The target is an Rrf2 family transcriptional regulator from Synergistota, a member of a family of DNA-binding regulators; the sequence used may be one domain of it. The structures described here were computed, and every effect on binding was read from a structure prediction model's scoring of the interface, so nothing was measured.

Target sequence: MAKVAGFSEATYIGLHAMVLIAQKNGERISIRDMAEAMCVSEAHLAKVVMRLAHTGLISTTRGPGGGAVLAKKPKEISFLDIVEAIEGPLENSNCVFGKSKCSHNECIFGDFLVKMTKEAKEWLRSKTLDGFLKKT

Starting design, a minibinder of 90 residues: SFFGLREDDIEELEEVVEEDSEEFYDEFYDKLEDILDEEFIEEFKEDVEEEGDEDYLEVLEDEEDFDDEDYLMLIFLYLIKEVRRRLANR

The predicted pose of the binder on its target:
Amino acid sequence: MAKVAGFSEATYIGLHAMVLIAQKNGERISIRDMAEAMCVSEAHLAKVVMRLAHTGLISTTRGPGGGAVLAKKPKEISFLDIVEAIEGPLENSNCVFGKSKCSHNECIFGDFLVKMTKEAKEWLRSKTLDGFLKKT
Amino acid sequence: SFFGLREDDIEELEEVVEEDSEEFYDEFYDKLEDILDEEFIEEFKEDVEEEGDEDYLEVLEDEEDFDDEDYLMLIFLYLIKEVRRRLANR
Repeated sequence: MAKVAGFSEATYIGLHAMVLIAQKNGERISIRDMAEAMCVSEAHLAKVVMRLAHTGLISTTRGPGGGAVLAKKPKEISFLDIVEAIEGPLENSNCVFGKSKCSHNECIFGDFLVKMTKEAKEWLRSKTLDGFLKKT
Repeated sequence: SFFGLREDDIEELEEVVEEDSEEFYDEFYDKLEDILDEEFIEEFKEDVEEEGDEDYLEVLEDEEDFDDEDYLMLIFLYLIKEVRRRLANR
């Protein structure tokens, strides 16, 4: 399938990591344990974890007993918060080439990408970690 | 051959990994933070390239504005992985 508004692998890792961290219910989980559970390399996971920590969604500590916990309540964290922490604001993806101004007088996609982005944001904003965990 | 680390630091890291205790990891992490600079980070990147660690190569290939704390975390994980590999081969 063409992924007109497709998210990076980092975004999918970030969403799954946040769910896993939330499932620990305040108990810390290490990068090593998360990487094993998610079947991803520690290096790639660490990059995503660093991004999530910089945006204030998680708190990390160091050492063998260290790891990640949520920095906010699960009901306060939307999937949109997670996606935008990694990708940046989705408004920046309204152009396939990532430009805010195009040399064409008219976009060849019309308003298709704008509509897709709006719908994606609305859906992602409506989903919280708390709501997701209650369904699973 | 752990880029930029003295033999004493390597021996300390081996003991840290063998103890596998939060206190020992925290103490080494603080030492690593004190010696972290641009030169150490460059030596880390060179070692990753020489060792051919594809996961770390991919992370470093798309490097964004990694700050010192980001490099500290990556270097720490890399060093622990390398030491664990060496101890497992003894």

The starting design was predicted to sit on a strongly basic patch of the target, using its second, fourth and fifth helices and the loop between the last two. On the second helix, the binder's Tyr29 lay against the target's Arg62, while Asp30 and Glu33 formed salt bridges with the same arginine. On the fourth, Asp55, Tyr56, Glu58 and Val59 covered the target's Ser41, Ala43, His44 and Lys47. In the loop, Glu64 paired with the target's Arg51 and Phe66 rested on Lys47. On the fifth helix, Asp70 hydrogen-bonded to the target's His54, and Met73, Leu74 and Leu77 met the greasy side chains of Ile31 and Met50. Arg84 lay against the target's Arg32, a neighbor of like charge.

The first mutant carried Tyr25Met, Glu33Trp, Glu58His and Arg84Asp. Tyr25, on the second helix, had no lasting contact with the target. Glu33 held its salt bridge to the target's Arg62, Glu58 hydrogen-bonded to His44 and lay against it, and Arg84 rested on Arg32. With these changes introduced, the verdict for predicted binding was a large impairment, and the parent sequence was kept. The model offered no trustworthy placement for the mutant, so its new contacts cannot be described. One likely contributor was Glu33Trp, which removed a negative charge facing an arginine.

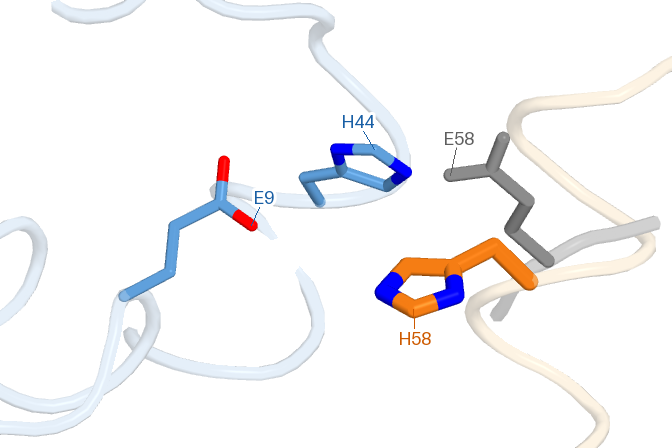
Glu58His beside the target's Glu9 and His44, with the old side chain in gray, the new one in orange and the target's residues in blue. Here and below, any dashes link polar atoms that lie close in one sampled model; the text goes by what most predictions agree on, which may be fewer bonds.

The next mutant combined Asp20Asn, Asp55Ser, Tyr56Leu and Asp62Met. Asp20, in the loop before the second helix, touched nothing steadily. On the fourth helix, Asp55 lay against the target's Ser41 and His44, and Tyr56 against Ala43. Asp62, in the loop that follows, only grazed Lys47. The combination was worth a look because it greatly impaired predicted binding to the target; the parent sequence stood. Again the pose was too uncertain to read. Asp62Met may have hurt by removing a negative charge close to a lysine.

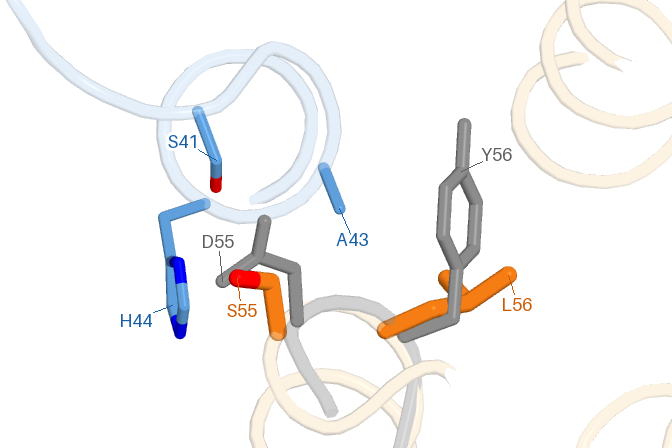
Asp55Ser and Tyr56Leu, laid onto the earlier design's pose, near the target's Ser41, Ala43 and His44.

Tyr25Trp, Glu58Pro, Asp62Thr and Glu64Ala came together in the following mutant. Tyr25 still lacked a steady partner, Glu58 bonded to the target's His44, Asp62 lightly touched Lys47, and Glu64 held a salt bridge to Arg51. Introduced into this binder, the set was predicted to be a severe setback for binding, and none of it was carried forward. No reliable arrangement of the complex emerged. Proline fits poorly within a helix, so Glu58Pro probably disturbed the fourth helix as well as removing an acid.

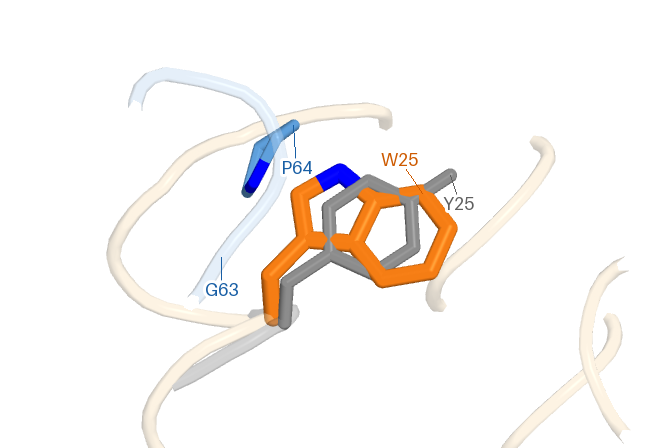
Tyr25Trp, laid onto the earlier design's pose, near the target's Gly63 and Pro64.

Another mutant joined Asp20Ile, Tyr25Trp, Glu61Asp and Leu72Ala. None of the four original residues, spread over the first loop and the second, fourth and fifth helices, had a steady contact with the target. The entry for this mutant read: predicted affinity for the target, much worsened. The parent sequence therefore remained in place. The interface could not be placed with confidence, and the earlier contacts do not explain so large a loss.

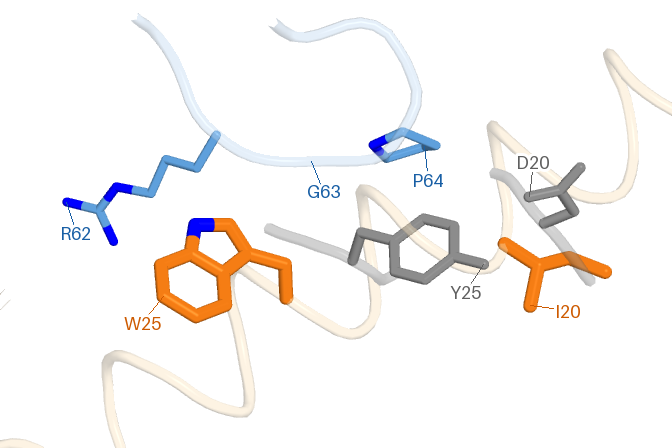
Asp20Ile and Tyr25Trp, laid onto the earlier design's pose, near the target's Arg62, Gly63 and Pro64.

Asp20Val, Tyr29Trp, Asp55Ser and Asp70Met made up the next mutant. Asp20 was free of the target, Tyr29 lay against Arg62, and Asp55 met Ser41 and His44. Asp70, near the start of the fifth helix, rested on the target's Met50 and hydrogen-bonded to His54. In simulations of the complex with the target, this mutant bound far less favorably than the parent sequence, which was retained. Its contacts could not be resolved dependably. Methionine's side chain is a poor substitute for aspartate in hydrogen bonding, so the link to His54 was probably lost.

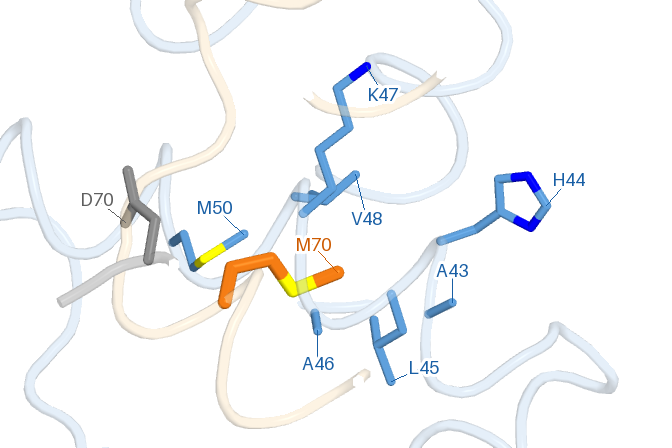
Asp70Met, laid onto the earlier design's pose, among the target's Ala43, His44, Leu45, Ala46, Lys47, Val48 and Met50.

The mutant that followed contained Asp20Glu, Ser21Asp, Asp26Asn and Phe76Met. In the parent, Asp20, Ser21 and Phe76 had no steady target contact, while Asp26, on the second helix, brushed the target's Arg62 and Gly63. With these changes introduced, the verdict for predicted binding was an improvement, and all four passed into the new parent sequence. Glu20 now lightly touched the target's Pro64, and Asn26 kept the slight contacts of the old aspartate. Asp21 and Met76 still met nothing steadily, but the unchanged Asp62 now lay against Lys47. These modest differences do not fully account for the gain, and no single change can claim it.

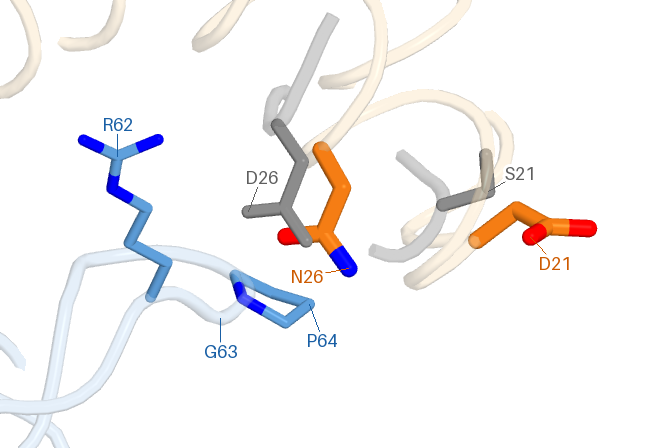
Ser21Asp and Asp26Asn near the target's Arg62, Gly63 and Pro64.

Asp55Pro, Tyr56Phe, Asp65Asn and Asp70Pro were then made together in this new parent. Asp55 touched the target's Ser41 and His44, Tyr56 covered Ala43, and Asp65, in the loop, grazed His54. Asp70 lay against Met50 and His54, with a hydrogen bond to the histidine. The set was worth a look because it strongly impaired predicted binding to the target, leaving the parent unchanged. The model settled on no dependable pose. Pro70 has no side-chain group able to hydrogen-bond to His54, which may be part of the reason.

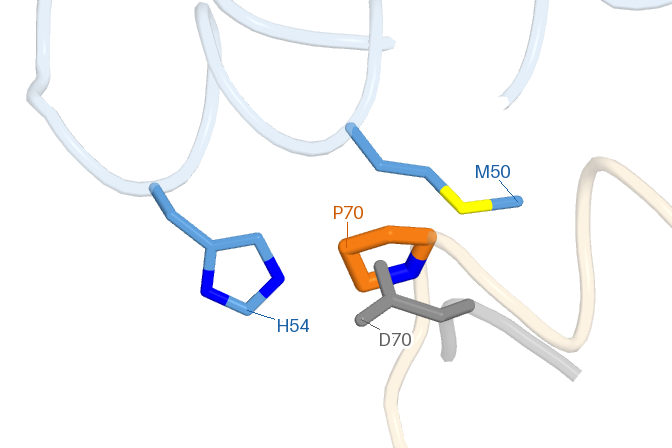
Asp70Pro, laid onto the earlier design's pose, beside the target's Met50 and His54.

The next mutant held Glu58His, Val59Ile, Asp62Lys and Met73Val. Glu58 hydrogen-bonded to the target's His44, and its neighbor Val59 nestled against Ala43, His44 and Lys47. Asp62 had a salt bridge with Lys47, and Met73, on the fifth helix, rested on Met50 and Thr60. Introduced into this binder, the group was predicted to be a heavy setback for binding, so the parent was preserved. The new contacts were not reliably defined. Asp62Lys probably set two positive charges against each other where there had been an attraction.

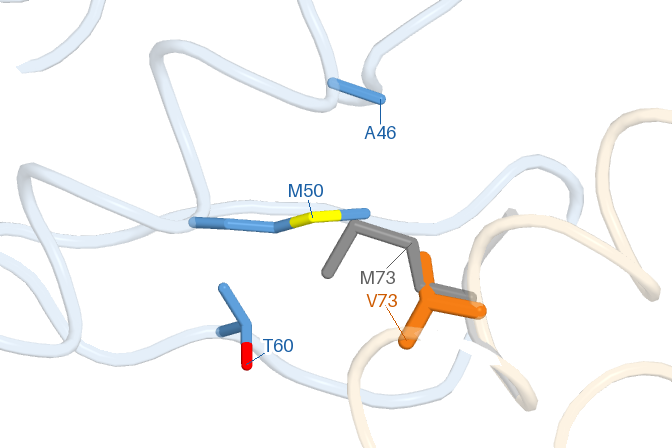
Met73Val, laid onto the earlier design's pose, near the target's Ala46, Met50 and Thr60.

Glu20Phe, Tyr25Asn, Asp55Leu and Leu77Val formed another mutant. Glu20 skimmed the target's Pro64, and Tyr25, which had gained a contact in the current parent, lay against the same proline. Asp55 met Ser41 and His44, while Leu77 rested on Ile31. The entry read: predicted affinity for the target, much worsened. The changes were set aside. The mutant's interface remained undefined, though Asp55Leu may have contributed by removing a negative charge beside His44.

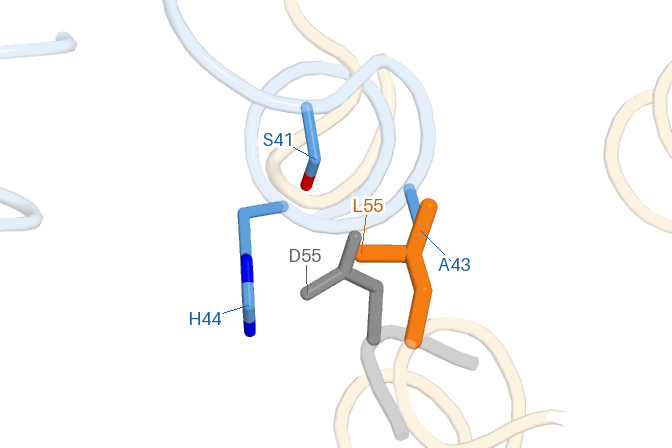
Asp55Leu, laid onto the earlier design's pose, near the target's Ser41, Ala43 and His44.

A further mutant brought in Glu20Gln, Tyr25Arg, Glu33Arg and Leu74Gly. Glu20 and Tyr25 both met the target's Pro64, the former only lightly. Glu33 kept its salt bridge to Arg62, and Leu74 lay against Met50. In simulations of the complex with the target, this mutant bound far less favorably than the parent sequence, which stayed as it was. No firm pose was available to show what replaced the old contacts. Glu33Arg probably turned an attraction to the target's Arg62 into a repulsion.

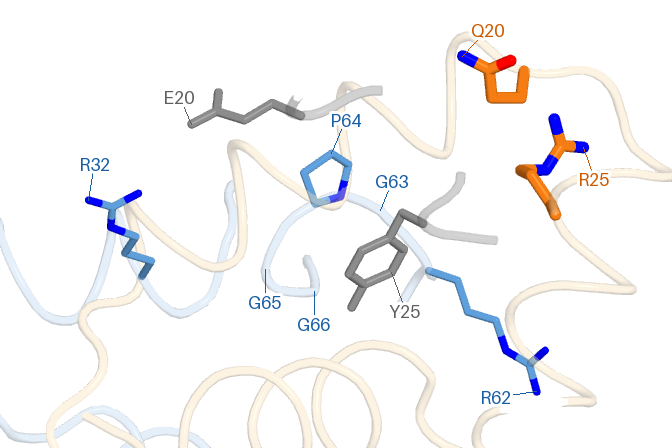
Glu20Gln and Tyr25Arg, laid onto the earlier design's pose, near the target's Arg32, Arg62, Gly63, Pro64, Gly65 and Gly66.

Glu20Arg, Glu22Pro, Tyr25Gln and Asp67Thr were combined next. Glu20 lightly touched the target's Pro64. Glu22, at the start of the second helix, paired with Arg28 and lay against Pro64, as did Tyr25. Asp67, in the later loop, grazed His54. With these changes introduced, the verdict for predicted binding was an impairment, and the parent was kept. Here the pose could be read. Arg20 came near the target's Arg32, Pro22 only brushed Gly65, Gln25 lost steady contact, and Thr67 still grazed His54. Elsewhere, the binder's Arg84 gained a salt bridge to the target's Glu42, but Phe66 lost Met50 and Glu69 lost its salt bridge to Arg62. Placing one arginine near another was a likely cost.

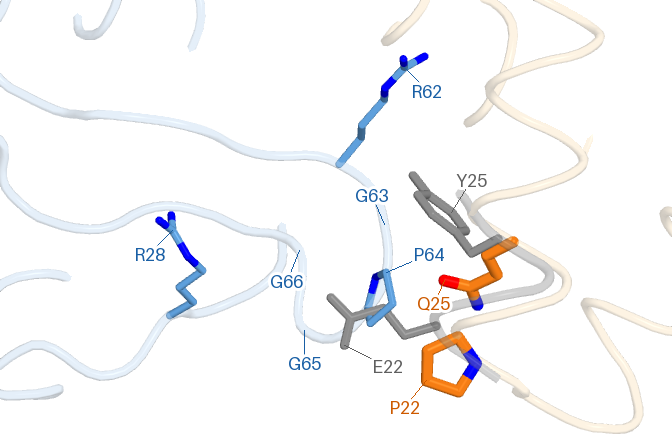
Glu22Pro and Tyr25Gln near the target's Arg28, Arg62, Gly63, Pro64, Gly65 and Gly66.

The following mutant had Glu20Met, Asp62Ser, Leu74Arg and Arg84Thr. Glu20 slightly touched the target's Pro64, Asp62 paired with Lys47, Leu74 covered Met50, and Arg84 lay against the like-charged Arg32. The combination was worth a look because it markedly impaired predicted binding to the target; the parent sequence went forward unaltered. The computed complex was too uncertain for a contact-by-contact account. Leu74Arg probably suited the site poorly, since it put a charge where a greasy side chain had met methionine.

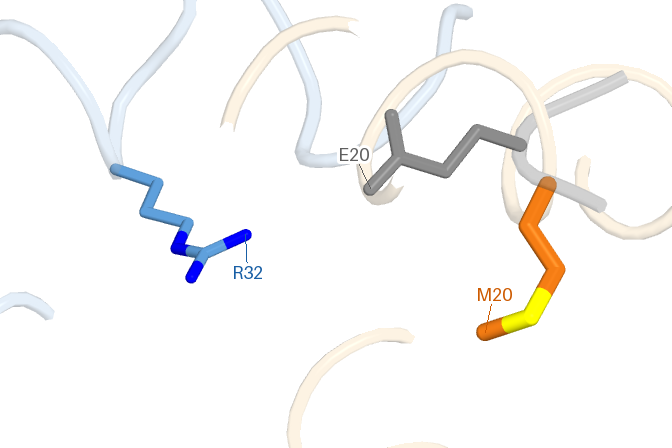
Glu20Met, laid onto the earlier design's pose, near the target's Arg32.

Asp55Leu, Glu58Met, Phe66Asn and Leu74Gln appeared together in the next mutant. Asp55 faced the target's Ser41 and His44, Glu58 hydrogen-bonded to His44, and both Phe66 and Leu74 lay against Met50. Introduced into this binder, the four were predicted to be a large setback for binding, and the parent remained the reference. Their new positions at the interface could not be trusted. Phe66Asn and Leu74Gln both replaced greasy surface with polar groups, which probably weakened the cover over Met50.

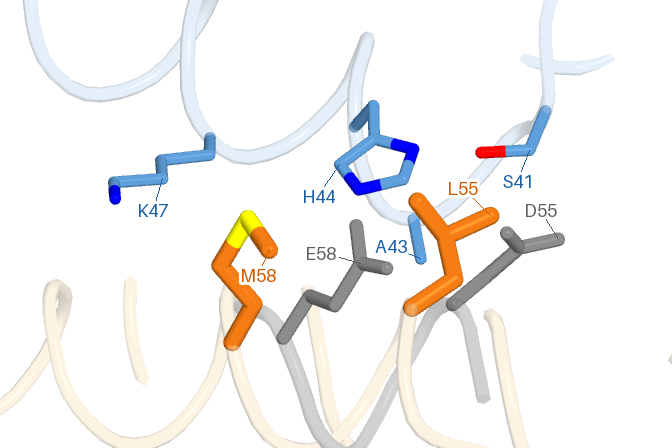
Asp55Leu and Glu58Met, laid onto the earlier design's pose, near the target's Ser41, Ala43, His44 and Lys47.

Tyr25Glu, Tyr29Trp, Glu58Pro and Arg84Tyr were the next changes. Tyr25 rested on the target's Pro64, Tyr29 on Arg62 and Arg84 on Arg32, while Glu58 bonded to His44. The entry read: predicted affinity for the target, much worsened. The parent sequence was again retained. No convincing pose showed where the new side chains went. Tyr25Glu may have mattered because it gave up the aromatic ring lying on Pro64.

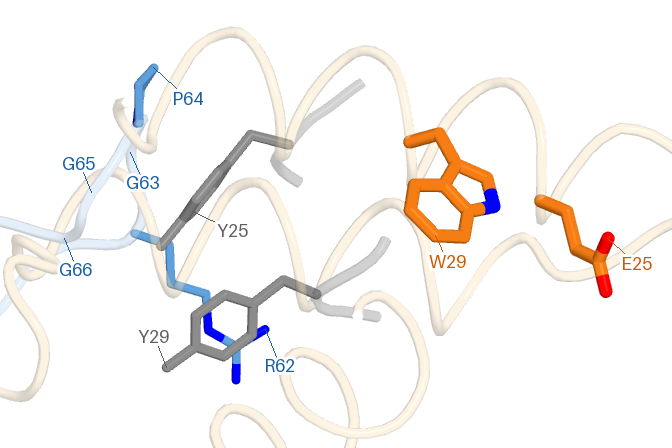
Tyr25Glu and Tyr29Trp, laid onto the earlier design's pose, near the target's Arg62, Gly63, Pro64, Gly65 and Gly66.

Another mutant united Tyr25Asn, Asp55Asn, Phe66Ile and Asp70Val. Tyr25 lay on the target's Pro64, Asp55 against Ser41 and His44, and Phe66 against Met50. Asp70 touched Met50 and His54, holding its hydrogen bond to the latter. In simulations of the complex with the target, this mutant bound far less favorably than the parent sequence, so nothing was carried over. The interface was left unresolved. Phe66Ile kept a greasy side chain but lost the aromatic ring, which may have reduced its cover over Met50.

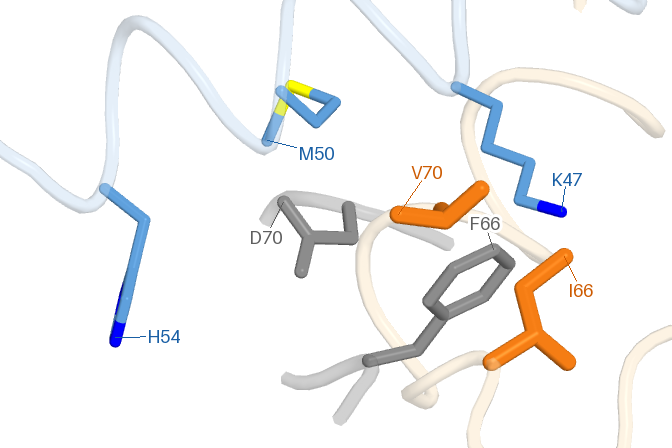
Phe66Ile and Asp70Val near the target's Lys47, Met50 and His54.

Tyr29Asp, Asp55His, Phe66Glu and Leu72Arg were then introduced. Tyr29 lay against the target's Arg62, Asp55 met Ser41 and His44, Phe66 covered Met50, and Leu72, on the fifth helix, only skimmed Arg62. With these changes in place, the verdict for predicted binding was a large impairment, and the parent was left intact. The mutant had no well-supported pose. Phe66Glu probably hurt by replacing an aromatic ring with a charge beside the greasy Met50.

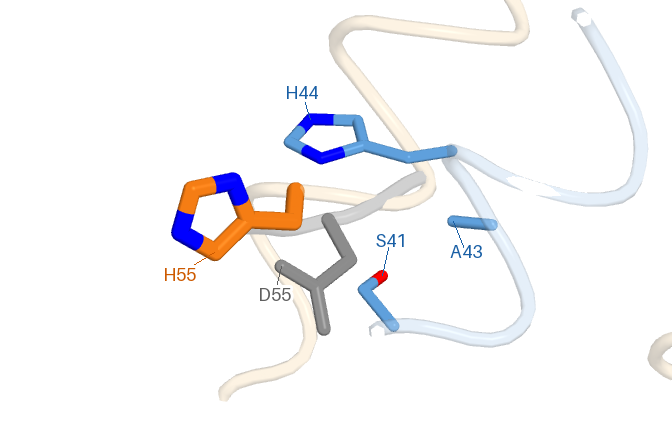
Asp55His near the target's Ser41, Ala43 and His44.

The next mutant contained Glu15Lys, Glu22Asp, Leu57Ala and Glu63Ala. Glu15, Leu57 and Glu63, on the first helix, the fourth helix and the loop after it, had no steady target contact. Glu22 formed a salt bridge with the target's Arg28 and lay against Pro64. The set was worth a look because it improved predicted binding to the target, and all four changes joined the parent sequence. Asp22's side chain now hydrogen-bonded to the backbone of Gly65, while Lys15, Ala57 and Ala63 remained without steady contact. Glu20 settled on Pro64, Asn26 hydrogen-bonded to Arg62, and Asp65 paired with Arg51. In exchange, Glu33 and Glu69 lost their salt bridges to Arg62, and Asp62 no longer lay against Lys47. The shorter acid at position 22 may have suited the glycine loop, though its share of the gain was not isolated.

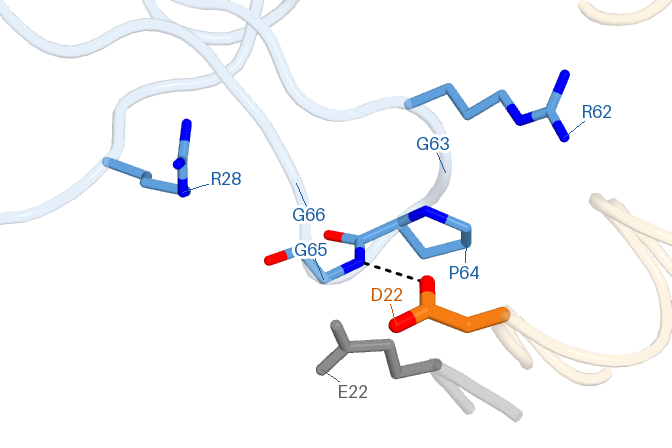
Glu22Asp near the target's Arg28, Arg62, Gly63, Pro64, Gly65 and Gly66.

Asp21Glu, Asp22Leu, Tyr25Arg and Asp62Gln were made in that updated parent. Asp21 grazed the target's Pro64, and Asp22 bonded to the Gly65 backbone. Tyr25 lay across Arg62, Gly63 and Pro64. Asp62 paired with Lys47 through its side chain and also hydrogen-bonded to it through its own backbone. Introduced into this binder, the group was predicted to be a setback for binding, and the parent was kept. Glu21 and Arg25 had no steady contact, and Leu22 merely brushed Gly65 and Gly66. Gln62 still hydrogen-bonded to Lys47 and lay against it, but without a charge to pair. Glu20 also lost its contact with Pro64, and Asn26 its hydrogen bond to Arg62. Leucine's side chain cannot hydrogen-bond, a likely reason for the loss at Gly65.

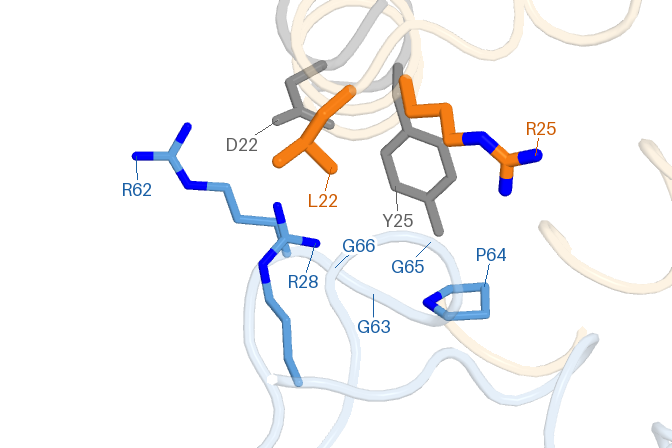
Asp22Leu and Tyr25Arg near the target's Arg28, Arg62, Gly63, Pro64, Gly65 and Gly66.

The best design overall was therefore the parent sequence carrying Glu15Lys, Asp20Glu, Ser21Asp, Glu22Asp, Asp26Asn, Leu57Ala, Glu63Ala and Phe76Met. It was predicted to bind far better than the starting design, with a confidently modelled interface.

Final design: SFFGLREDDIEELEKVVEEEDDEFYNEFYDKLEDILDEEFIEEFKEDVEEEGDEDYAEVLEDAEDFDDEDYLMLIMLYLIKEVRRRLANR

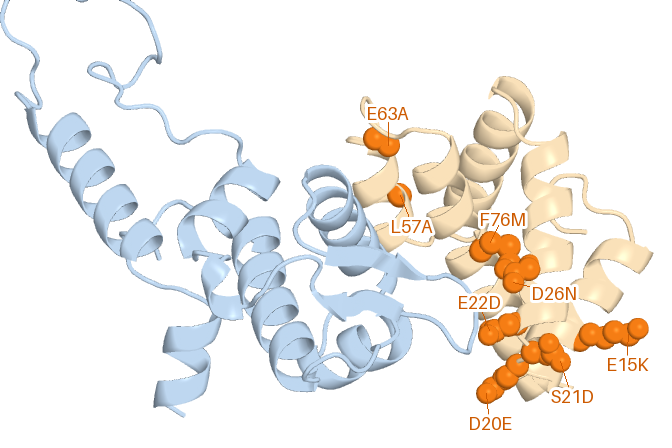
The whole final complex, with the target in pale blue, the binder in pale orange and the side chains that differ from the start as orange spheres.

Taken together, the predictions favored an acidic binder with a few well-placed aromatic and greasy side chains. Because changes always came in groups, these lessons concern patterns rather than the proven effect of any one residue.

Around the target's Arg62 and its glycine-rich loop, the best design used Glu20, Asp22, Tyr25, Asn26, Tyr29 and Asp30. The predictions favored an acid at 20 and a short acid at 22, tyrosine at 25 and 29, asparagine at 26, and the original aspartate at 30, which was never varied. Glu33 seemed less essential, since its salt bridge disappeared in an improved mutant, but tryptophan and arginine there both accompanied large losses.

Over His44 and Lys47, the favored set was Asp55, Tyr56, Glu58, Val59 and Asp62. Every replacement tried at these positions came in a mutant predicted to be worse, including the mild Tyr56Phe and Val59Ile. An acid at 62 suits Lys47, while Asp65 offers a charge partner for Arg51.

Near Met50, His54 and Ile31, the pattern favored an aromatic side chain at 66, a hydrogen-bonding acid at 70 and greasy side chains at 73, 74 and 77. Arg84 remains a puzzle: it lies near the like-charged Arg32, yet Asp, Thr and Tyr there all accompanied large losses.

What the predictions advise avoiding is added positive charge facing the target's arginines and lysines, proline in the contacting helices, and polar or charged replacements for the side chains covering Met50.